# Redesigning a minibinder interface against a bacterial epimerase

The starting design is a helical minibinder of 69 residues, modelled against the putative N-acetylmannosamine-6-phosphate 2-epimerase of Shouchella clausii.

Target sequence: MHAVLKKMKNKLVVSCQALEEEPLHSSFIMGRMALAAKQGGASGIRANSKEDILEIKSTVDLPVIGIVKRHYPGSDVYITATMTEVDELMEANVDMIAMDATKQKRPKQSLAEMVAAIRNQYPSVALMADVSTLEEAIEADRLGFDCISTTLVGYTAYTAGASASDNDFALLKEMVQAVKAPVIAEGKMNTPALAKCALKAGAHSVVVGGAITRPQQITKTFVEALQ

Starting design: QRLSDLTGMSADQLVEFMEREQRASLSDAAAEALERFKAVLASGDADSEESQERMEELFNEFLRAMRNF

Backbone model:
Amino acid sequence: MHAVLKKMKNKLVVSCQALEEEPLHSSFIMGRMALAAKQGGASGIRANSKEDILEIKSTVDLPVIGIVKRHYPGSDVYITATMTEVDELMEANVDMIAMDATKQKRPKQSLAEMVAAIRNQYPSVALMADVSTLEEAIEADRLGFDCISTTLVGYTAYTAGASASDNDFALLKEMVQAVKAPVIAEGKMNTPALAKCALKAGAHSVVVGGAITRPQQITKTFVEALQ
Amino acid sequence: QRLSDLTGMSADQLVEFMEREQRASLSDAAAEALERFKAVLASGDADSEESQERMEELFNEFLRAMRNF
């Protein structure tokens, strides 16, 4: 087990991301958000882009899981889709790279080719596989990812409408039983109770994003409740 | 037909699903993908291979926008 995963066991990772169209889009703000998450007891940060990651690392001493979200025409994969994004993350000296490990169409190398290239060029970096199905989790484990995350459950066409919490976390439990790597619960973990249930279901750790770090989304939940 | 087999939802179910998800979202990109999807569906050419491929692309754009936000 990679050392970064030992630090995360039974702990919360906070995803600090705000894309260009969001009101909090700023590397400075993402650094402040990471500090707030640390003060609240988070044990790691998931972040998007070299610039945000550099600011976060200058602000907190927590492990950082890095992604680069980039759209390629003709590709359904957009989370750390190519070695270009991997190289950007390594320039920021991330503790872990997360990348799409689904069977969706990729813009350049196959998943297996990317994993091989990363292991050849960056043999020590930890890899997280963002998956949407049990079959994808099993393949990512076979390919040697250090951990597997439910990040894309419900966000591929063939899993549309699904959530990692469905049927008392049945899919998460199946992944935990089927793979050797630690399984991370991420995606729609919108309450402390759901996050705790994911750990009880066998998740190694839980990643929470917008329910902590997107006040526009949090505000919307209060507004909708008052209607 | 191909998108229906991939998702397990009819075209009407897909629109209802996307409208429900969009109502819970603040994503302008998701709203735009939904409107374009409905336009292809309403075109009278929706069953053609070209229209089915375009709807699949728009549905994947919708899902990406929902995940990004």

Binder helices 1, 2 and 4 rest on the target loop spanning Thr151 to Gly161. The binder loop after helix 2 meets the target helix bearing Gln216 and Lys220, while the binder's C-terminal tail reaches target Glu186 and Arg214. All structures and binding outcomes here are computer predictions, not measurements. Each variant is made from the baseline, the best design up to that point.

## 1. p.Asn60Gln + p.Asn68Gln

Binder Asn60, in helix 4, hydrogen-bonds to target Asp76. In the tail, Asn68 touches target Leu19 and has a backbone hydrogen bond with target Arg214. We would expect this variant to bind more weakly than the baseline, and it is dropped. Both glutamines only graze the target, suggesting that the longer amides fit poorly in combination.

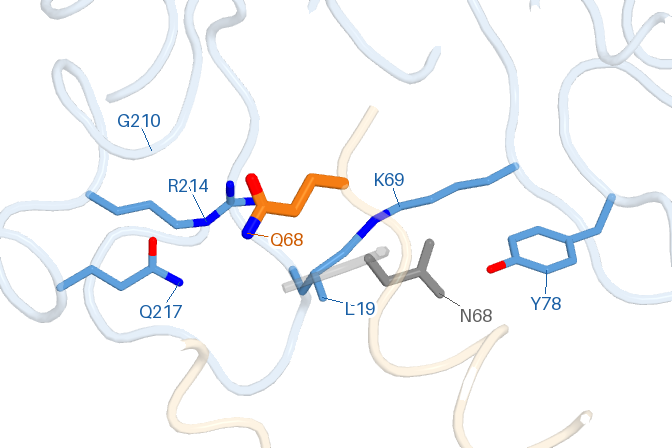
Replacement p.Asn68Gln (old side chain gray, new orange) is shown with target Leu19, Arg214 and Gln217 (blue). Only one of the repeated predictions is pictured each time, with dashes for its possible hydrogen bonds; the description keeps to bonds found in a majority of the models.

## 2. p.Arg23Asp

Arg23, in binder helix 2, makes a backbone hydrogen bond with target Lys220. In the prediction, this variant looks neither better nor worse than the baseline, which stands. The aspartate forms a salt bridge with target Lys220 but lies near target Glu224, so attraction and repulsion may cancel.

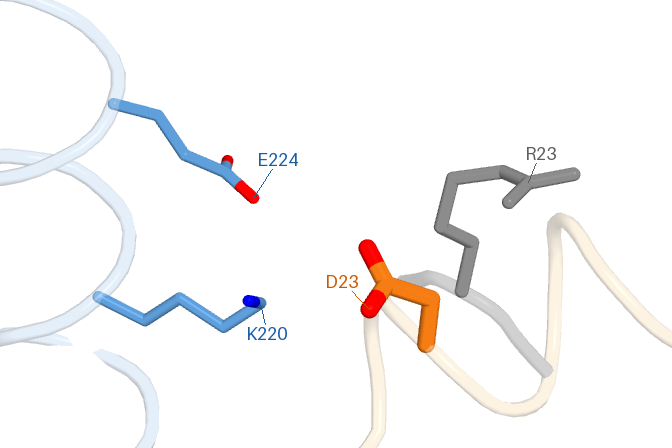
Replacement p.Arg23Asp is shown with target Lys220 and Glu224.

## 3. p.Leu26Gly + p.Arg67Met + p.Asn68Arg

Binder loop residue Leu26 rests against target Gln216 and Lys220. In the tail, Arg67 lies against target Tyr78, Leu152 and Tyr155, bonds to the Thr151 backbone and pairs with Glu186; binder Asn68 meets target Leu19 and Arg214. The change probably hurts predicted binding and is not kept. Glycine has no stable contact, methionine keeps only the packing, and the new arginine keeps only the backbone bond. Losing the leucine's nonpolar surface is one plausible cost.

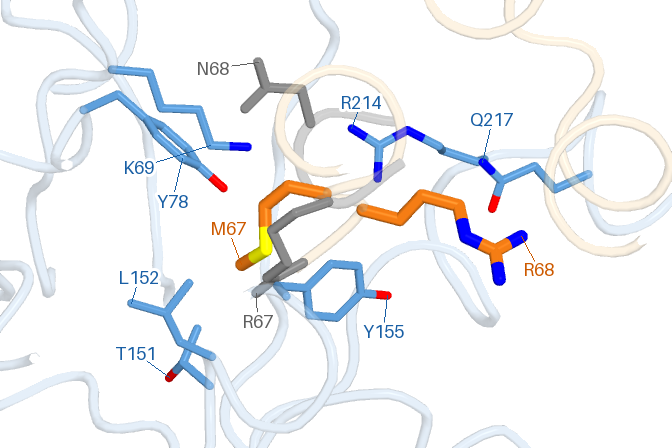
Replacements p.Arg67Met + p.Asn68Arg are shown with target Tyr78, Leu152, Tyr155 and Arg214.

## 4. p.Asn60Gln

Binder Asn60, the hydrogen-bond partner of target Asp76, is now lengthened alone. The replacement leaves predicted binding essentially unchanged, and the baseline stays. Glutamine touches target Asp76 without bonding to it, while binder Arg64 gains a hydrogen bond to target His71. The original bond seems dispensable or easily offset.

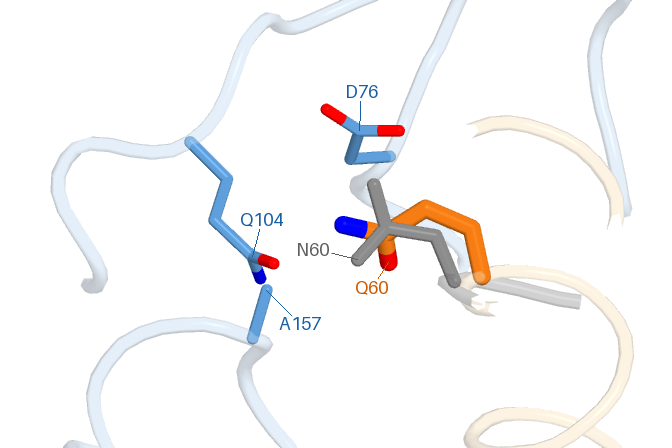
Replacement p.Asn60Gln is shown with target Asp76, Gln104 and Ala157.

## 5. p.Thr7Val + p.Phe17Ile + p.Ala24Glu

Thr7, in binder helix 1, touches target Ala157. In helix 2, Phe17 covers target Ala160 and Gly161, and binder Ala24 grazes target Lys220. The combination seems to hurt predicted binding severely and is discarded. Valine and glutamate keep their predecessors' contacts, but isoleucine reaches only target Gly161, and binder Leu6 and Met9 lose their packing. A β-branched residue may cover this loop less well than a flat ring, although its effect is not isolated.

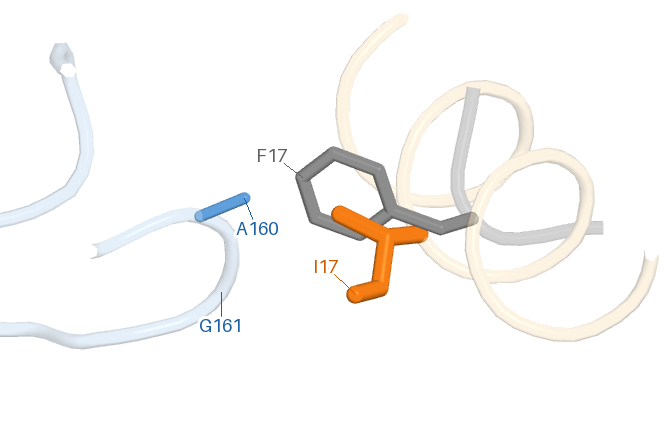
Replacement p.Phe17Ile is shown with target Ala160 and Gly161.

## 6. p.Ser25Gln + p.Asn60Tyr + p.Phe69Thr

Ser25, ending binder helix 2, brushes target Lys220, and binder Asn60 bonds to target Asp76. The binder's terminal Phe69 touches target Glu22 and makes a backbone bond with Gln217. The modelled grip loosens, so the baseline stays. Glutamine bonds to target Tyr155 and Gln217, tyrosine meets target Asp76 and Ala157, and threonine bonds to target Arg46 and Lys69. The binder also shifts, and packing lost at its Leu63 and Arg67 may outweigh these gains.

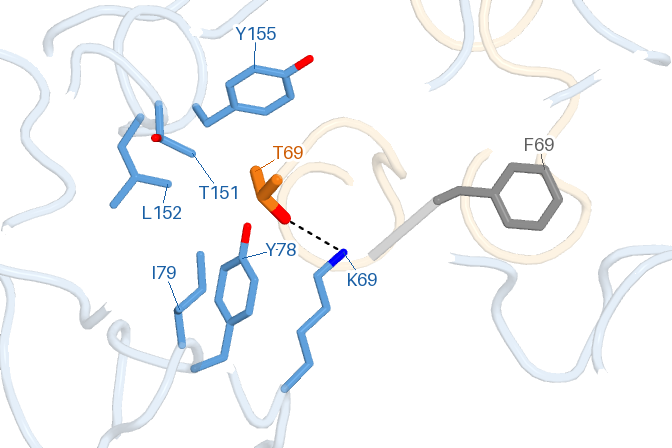
Replacement p.Phe69Thr is shown with target Lys69, Ile79 and Tyr155, the old binder superimposed on the new pose.

## 7. p.Arg67Ile

Binder Arg67 combines nonpolar packing with polar bonds to target Thr151 and Glu186. We would expect binding on par with the baseline, which is retained. Isoleucine gives up those bonds but still lies against target Tyr78, Leu152 and Tyr155. Arginine's charge may bring little net benefit, since it also sits near the positive Arg46 of the target.

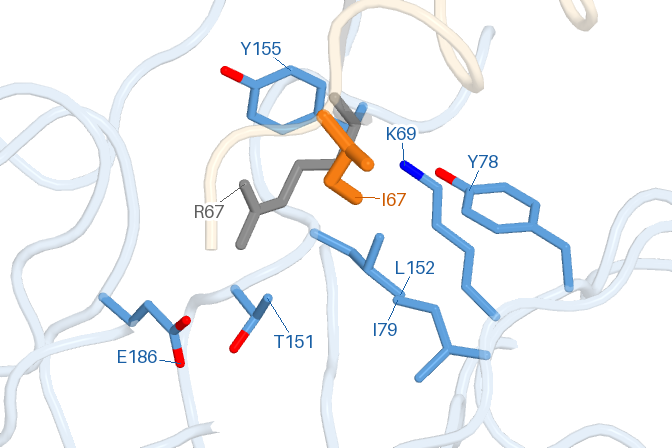
Replacement p.Arg67Ile is shown with target Tyr78, Leu152, Tyr155 and Glu186.

## 8. p.Asn68Gln

Binder Asn68, which contacts target Leu19 and Arg214, is lengthened alone. The variant looks like neither a better nor a worse binder in the prediction and is not adopted. Glutamine trades the backbone bond to target Arg214 for contact with target Tyr78. Each replacement from variant 1 thus appears tolerable singly, though the pair does not.

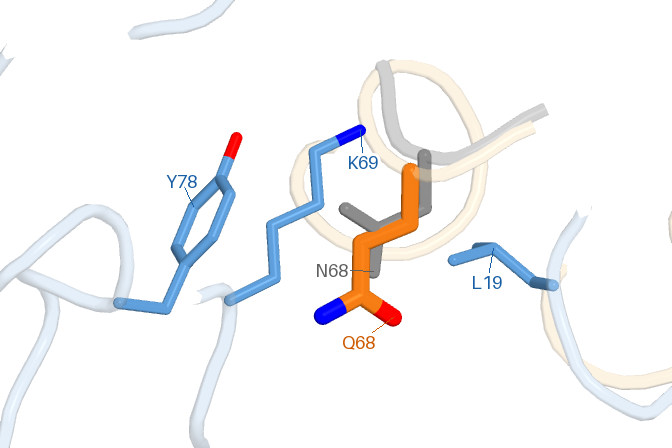
Replacement p.Asn68Gln is shown with target Leu19, Lys69 and Tyr78.

## 9. p.Leu6Glu + p.Arg67Met

Leu6, in binder helix 1, rests on target Ala157 and Tyr158; binder Arg67 reaches past target Tyr155 to Glu186. The change is neutral for predicted binding, and the baseline stands. Glutamate preserves the leucine's contacts, and methionine fits against target Tyr78, Thr151, Leu152 and Tyr155. Packing again seems sufficient at binder position 67.

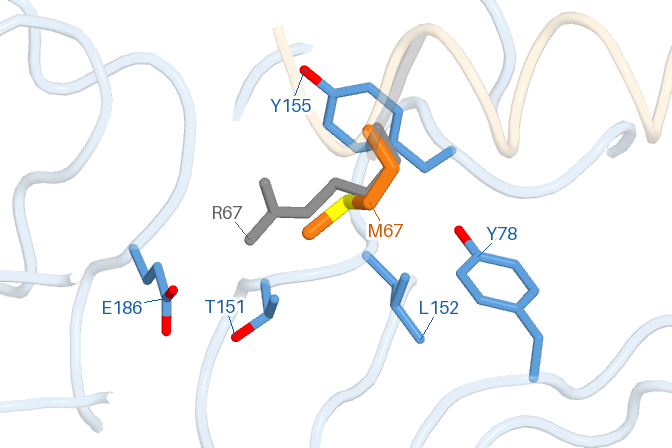
Replacement p.Arg67Met is shown with target Tyr78, Thr151, Leu152 and Tyr155.

## 10. p.Ser25Glu + p.Arg67Tyr

Binder Ser25 scarcely reaches target Lys220, while binder Arg67 occupies the patch formed by target Tyr78, Leu152 and Tyr155. The pair weakens predicted binding and is dropped. Glutamate bonds to target Gln217, and tyrosine to target Lys69, Gly187 and Lys188. However, the ring misses target Tyr78 and Leu152, which may cost more than the hydrogen bonds return.

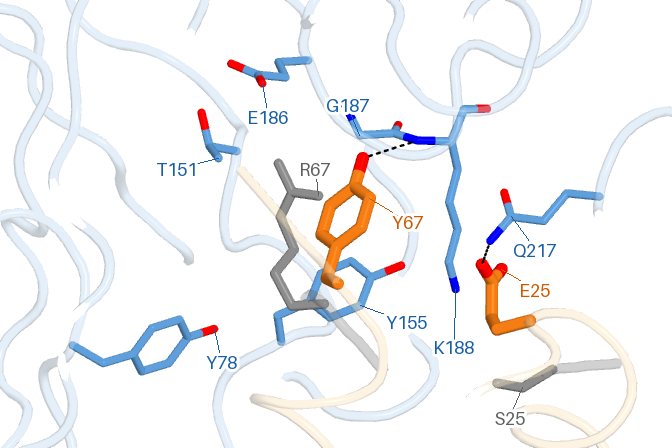
Replacements p.Ser25Glu + p.Arg67Tyr are shown with target Tyr155, Gly187, Lys188 and Gln217.

## 11. p.Leu6Ile + p.Arg67Met + p.Asn68Gln

Binder Leu6 touches target Ala157 and Tyr158. In the tail, Arg67 covers the target's Tyr78 patch, and binder Asn68 meets target Leu19 and Arg214. The combination seems to help predicted binding and becomes the baseline.

Isoleucine keeps the leucine's contacts. Methionine holds the patch, adding target Ile79 and a backbone bond with target Lys69. Glutamine retains the backbone bond to target Arg214, lies against that residue and hydrogen-bonds to target Gln217. Neither tail replacement has brought a gain in earlier variants, so they may cooperate, although the isoleucine could also contribute.

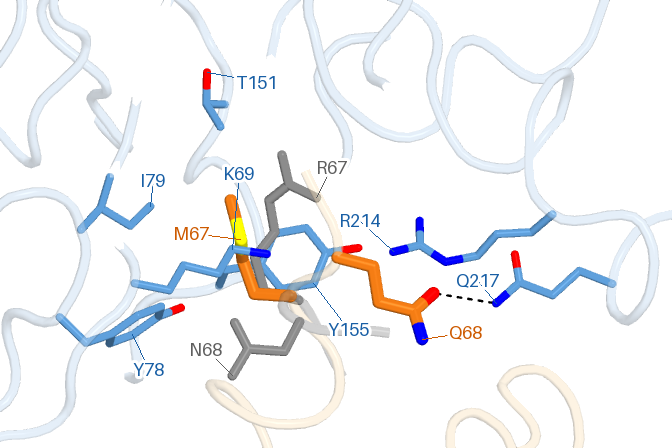
Replacements p.Arg67Met + p.Asn68Gln are shown with target Lys69, Tyr78, Ile79, Arg214 and Gln217.

## 12. p.Phe69His

In the new baseline, binder Phe69 lies against target Tyr155, Glu186 and Gly187, with a backbone bond to target Gln17. The predicted grip tightens, and the replacement is carried forward. Histidine keeps these contacts, adding target Thr151 and a backbone bond with target Lys69. A smaller, polar ring plausibly suits a site lined partly by a carboxylate.

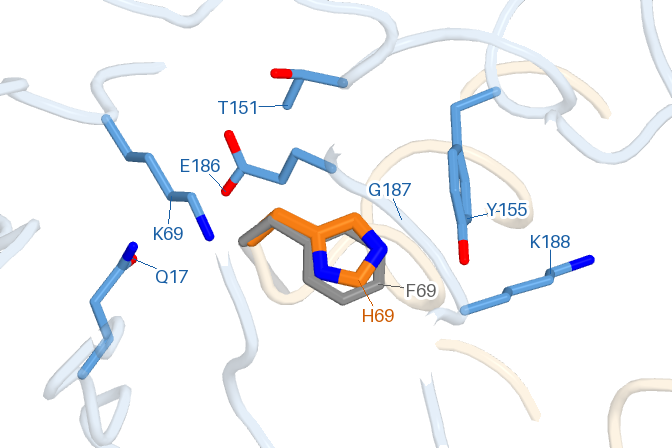
Replacement p.Phe69His is shown with target Gln17, Lys69, Tyr155 and Glu186.

## 13. p.Gln22Tyr + p.Met66Ile

Gln22, in binder helix 2, has no lasting target contact; Met66, in helix 4, touches target Tyr155. We would expect slightly stronger binding, and this variant becomes the baseline. The new tyrosine also lacks a stable contact, isoleucine stays against target Tyr155, and binder His69 gains a hydrogen bond to that residue. The less flexible isoleucine may steady the tail, but the two replacements cannot be separated here.

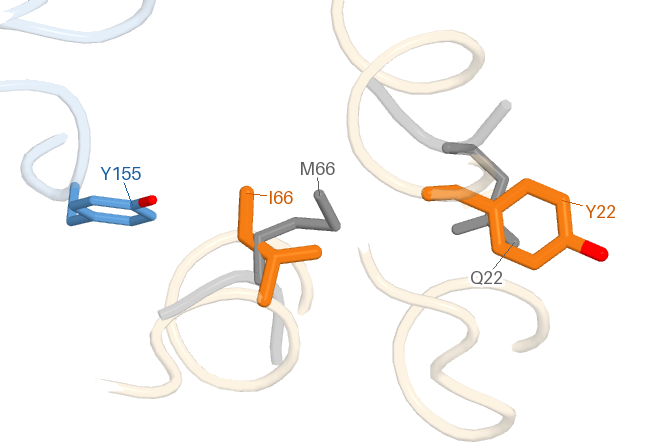
Replacements p.Gln22Tyr + p.Met66Ile are shown with target Tyr155.

## 14. p.His69Phe

Binder His69 hydrogen-bonds to target Tyr155 and sits against target Glu186 and Gly187. The reverted variant looks like a worse binder in the prediction, so histidine stays. Phenylalanine preserves the packing and backbone bonds but cannot hydrogen-bond through its ring. This points to side-chain polarity as histidine's advantage.

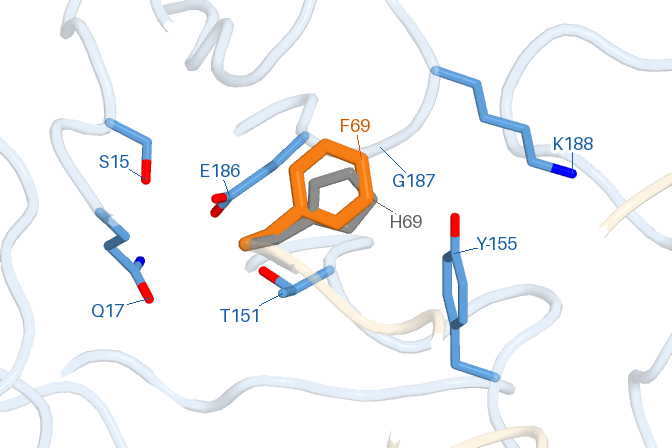
Replacement p.His69Phe is shown with target Gln17, Tyr155, Glu186 and Gly187.

## 15. p.Asp28Arg + p.Leu63Tyr

Asp28, in binder helix 3, has a backbone bond with target Glu21 despite their like charges. Leu63, in helix 4, rests on target Tyr155, Thr156 and Ala157. The change greatly hurts predicted binding and is rejected. The binder cannot be placed reliably, so no new contacts explain the result. Tyrosine may be too bulky against this loop, but the charge reversal could also be responsible.

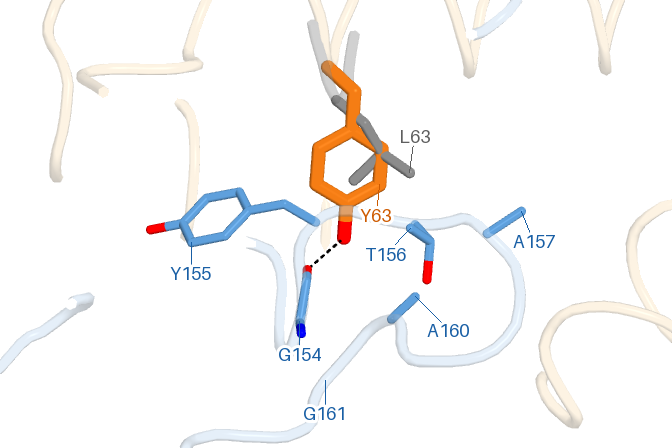
Replacement p.Leu63Tyr is shown with target Tyr155, Thr156 and Ala157.

## 16. p.Ile66Met + p.His69Phe

Binder Ile66 and His69 both contact target Tyr155. Reverting them together weakens predicted binding sharply, and the baseline stands. Methionine only skims that tyrosine, while phenylalanine moves to target Glu22, Arg214 and Gln217. Binder Glu21 also loses its salt bridge with target Lys188. The loss exceeds that of variant 14, suggesting that isoleucine helps keep the tail seated.

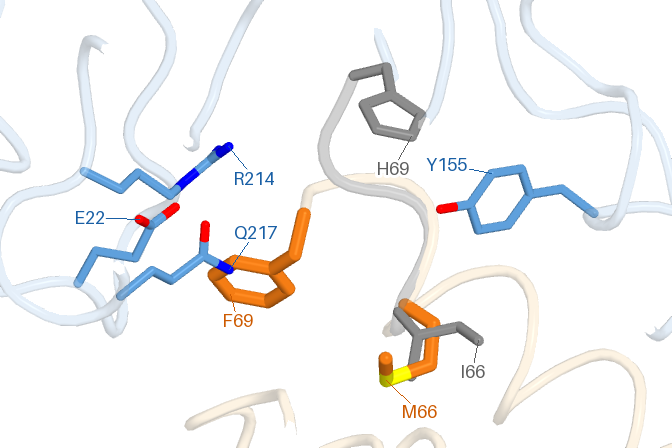
Replacements p.Ile66Met + p.His69Phe are shown with target Glu22, Tyr155, Arg214 and Gln217, the old binder superimposed on the new pose.

## 17. p.Ala24Glu + p.Asn60Gln + p.His69Phe

Binder Ala24 now grazes target Gln217, binder Asn60 brushes target Asp76 and Ala157, and binder His69 bonds to target Tyr155. The combination seems neutral for predicted binding and is not adopted. Phenylalanine again lacks the ring's hydrogen bond, but glutamate forms a salt bridge with target Lys188 and glutamine rests on target Asp76. These gains may offset the loss of histidine.

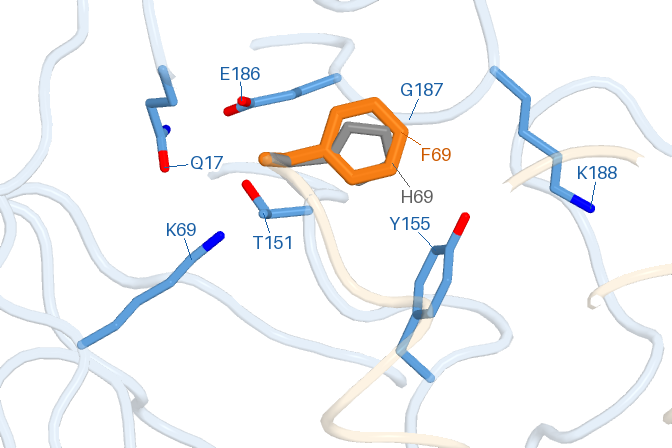
Replacement p.His69Phe is shown with target Tyr155, Glu186, Gly187 and Lys188.

## 18. p.Glu21Met + p.Ala24Thr + p.Gln68Glu

In binder helix 2, Glu21 pairs with target Lys188, and binder Ala24 grazes target Gln217. Binder Gln68 bonds to target Arg214 and Gln217. The modelled grip loosens, and the baseline is kept. Methionine forfeits the salt bridge, threonine remains peripheral, and the new glutamate pairs with target Arg214. That pairing may not repay the lost bridge and the reduced packing of binder Leu26.

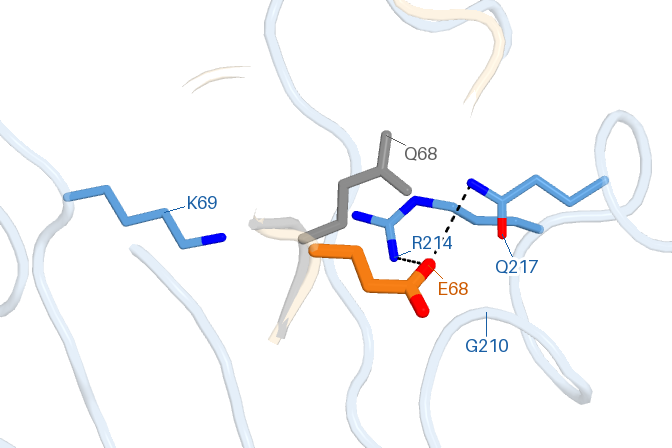
Replacement p.Gln68Glu is shown with target Arg214 and Gln217.

## 19. p.Ser25Asn

Binder Ser25 makes a backbone hydrogen bond with target Gln217. We would expect binding on par with the baseline, which stays. Asparagine only brushes target Gln217, while binder Thr7 regains contact with target Ala157. The lost bond appears to be minor or compensated.

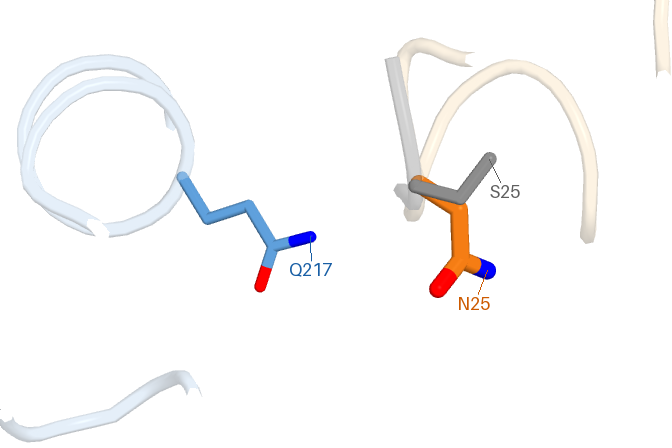
Replacement p.Ser25Asn is shown with target Gln217.

## The resulting design

The best design is variant 13, which carries p.Leu6Ile + p.Gln22Tyr + p.Met66Ile + p.Arg67Met + p.Asn68Gln + p.Phe69His. It is predicted to bind far better than the starting design, with a confidently modelled interface.

Final sequence: QRLSDITGMSADQLVEFMEREYRASLSDAAAEALERFKAVLASGDADSEESQERMEELFNEFLRAIMQH

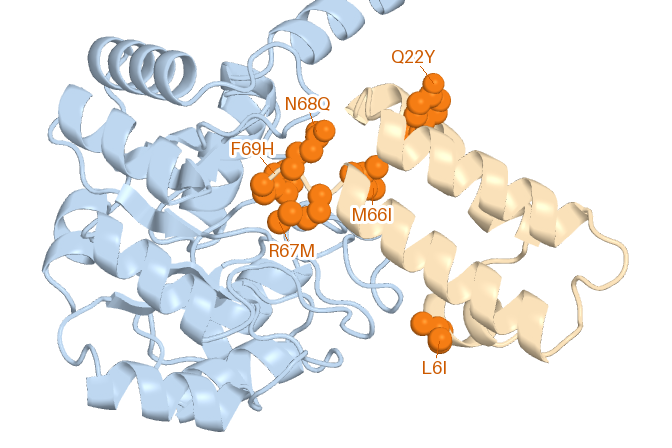
The final complex shows the target in pale blue and the binder in pale orange, with side chains that differ from the start as orange spheres.

## What this target wants from a binder

The predictions favor nonpolar coverage of the target loop from Tyr155 to Gly161, supplied by binder Ile6, Met9, Phe17, Phe59, Leu63 and Ile66. In the binder's tail, they favor a combination: methionine at 67 against target Tyr78, Ile79 and Leu152, glutamine at 68 beside target Arg214 and Gln217, and histidine at 69 bonding to target Tyr155. Histidine has the clearest individual support.

Around this core, the favored design keeps binder Leu26 against the target helix and acidic binder Glu21 opposite target Lys188. Binder positions 23, 25 and 60 each tolerate the polar replacement tried alone there.

The predictions disfavor binders with isoleucine at 17, tyrosine at 63 or 67, and probably glycine at 26, although each appears only alongside other replacements. They also argue against pairing methionine at 66 with phenylalanine at 69, and against adding polar contacts at the expense of broad nonpolar packing.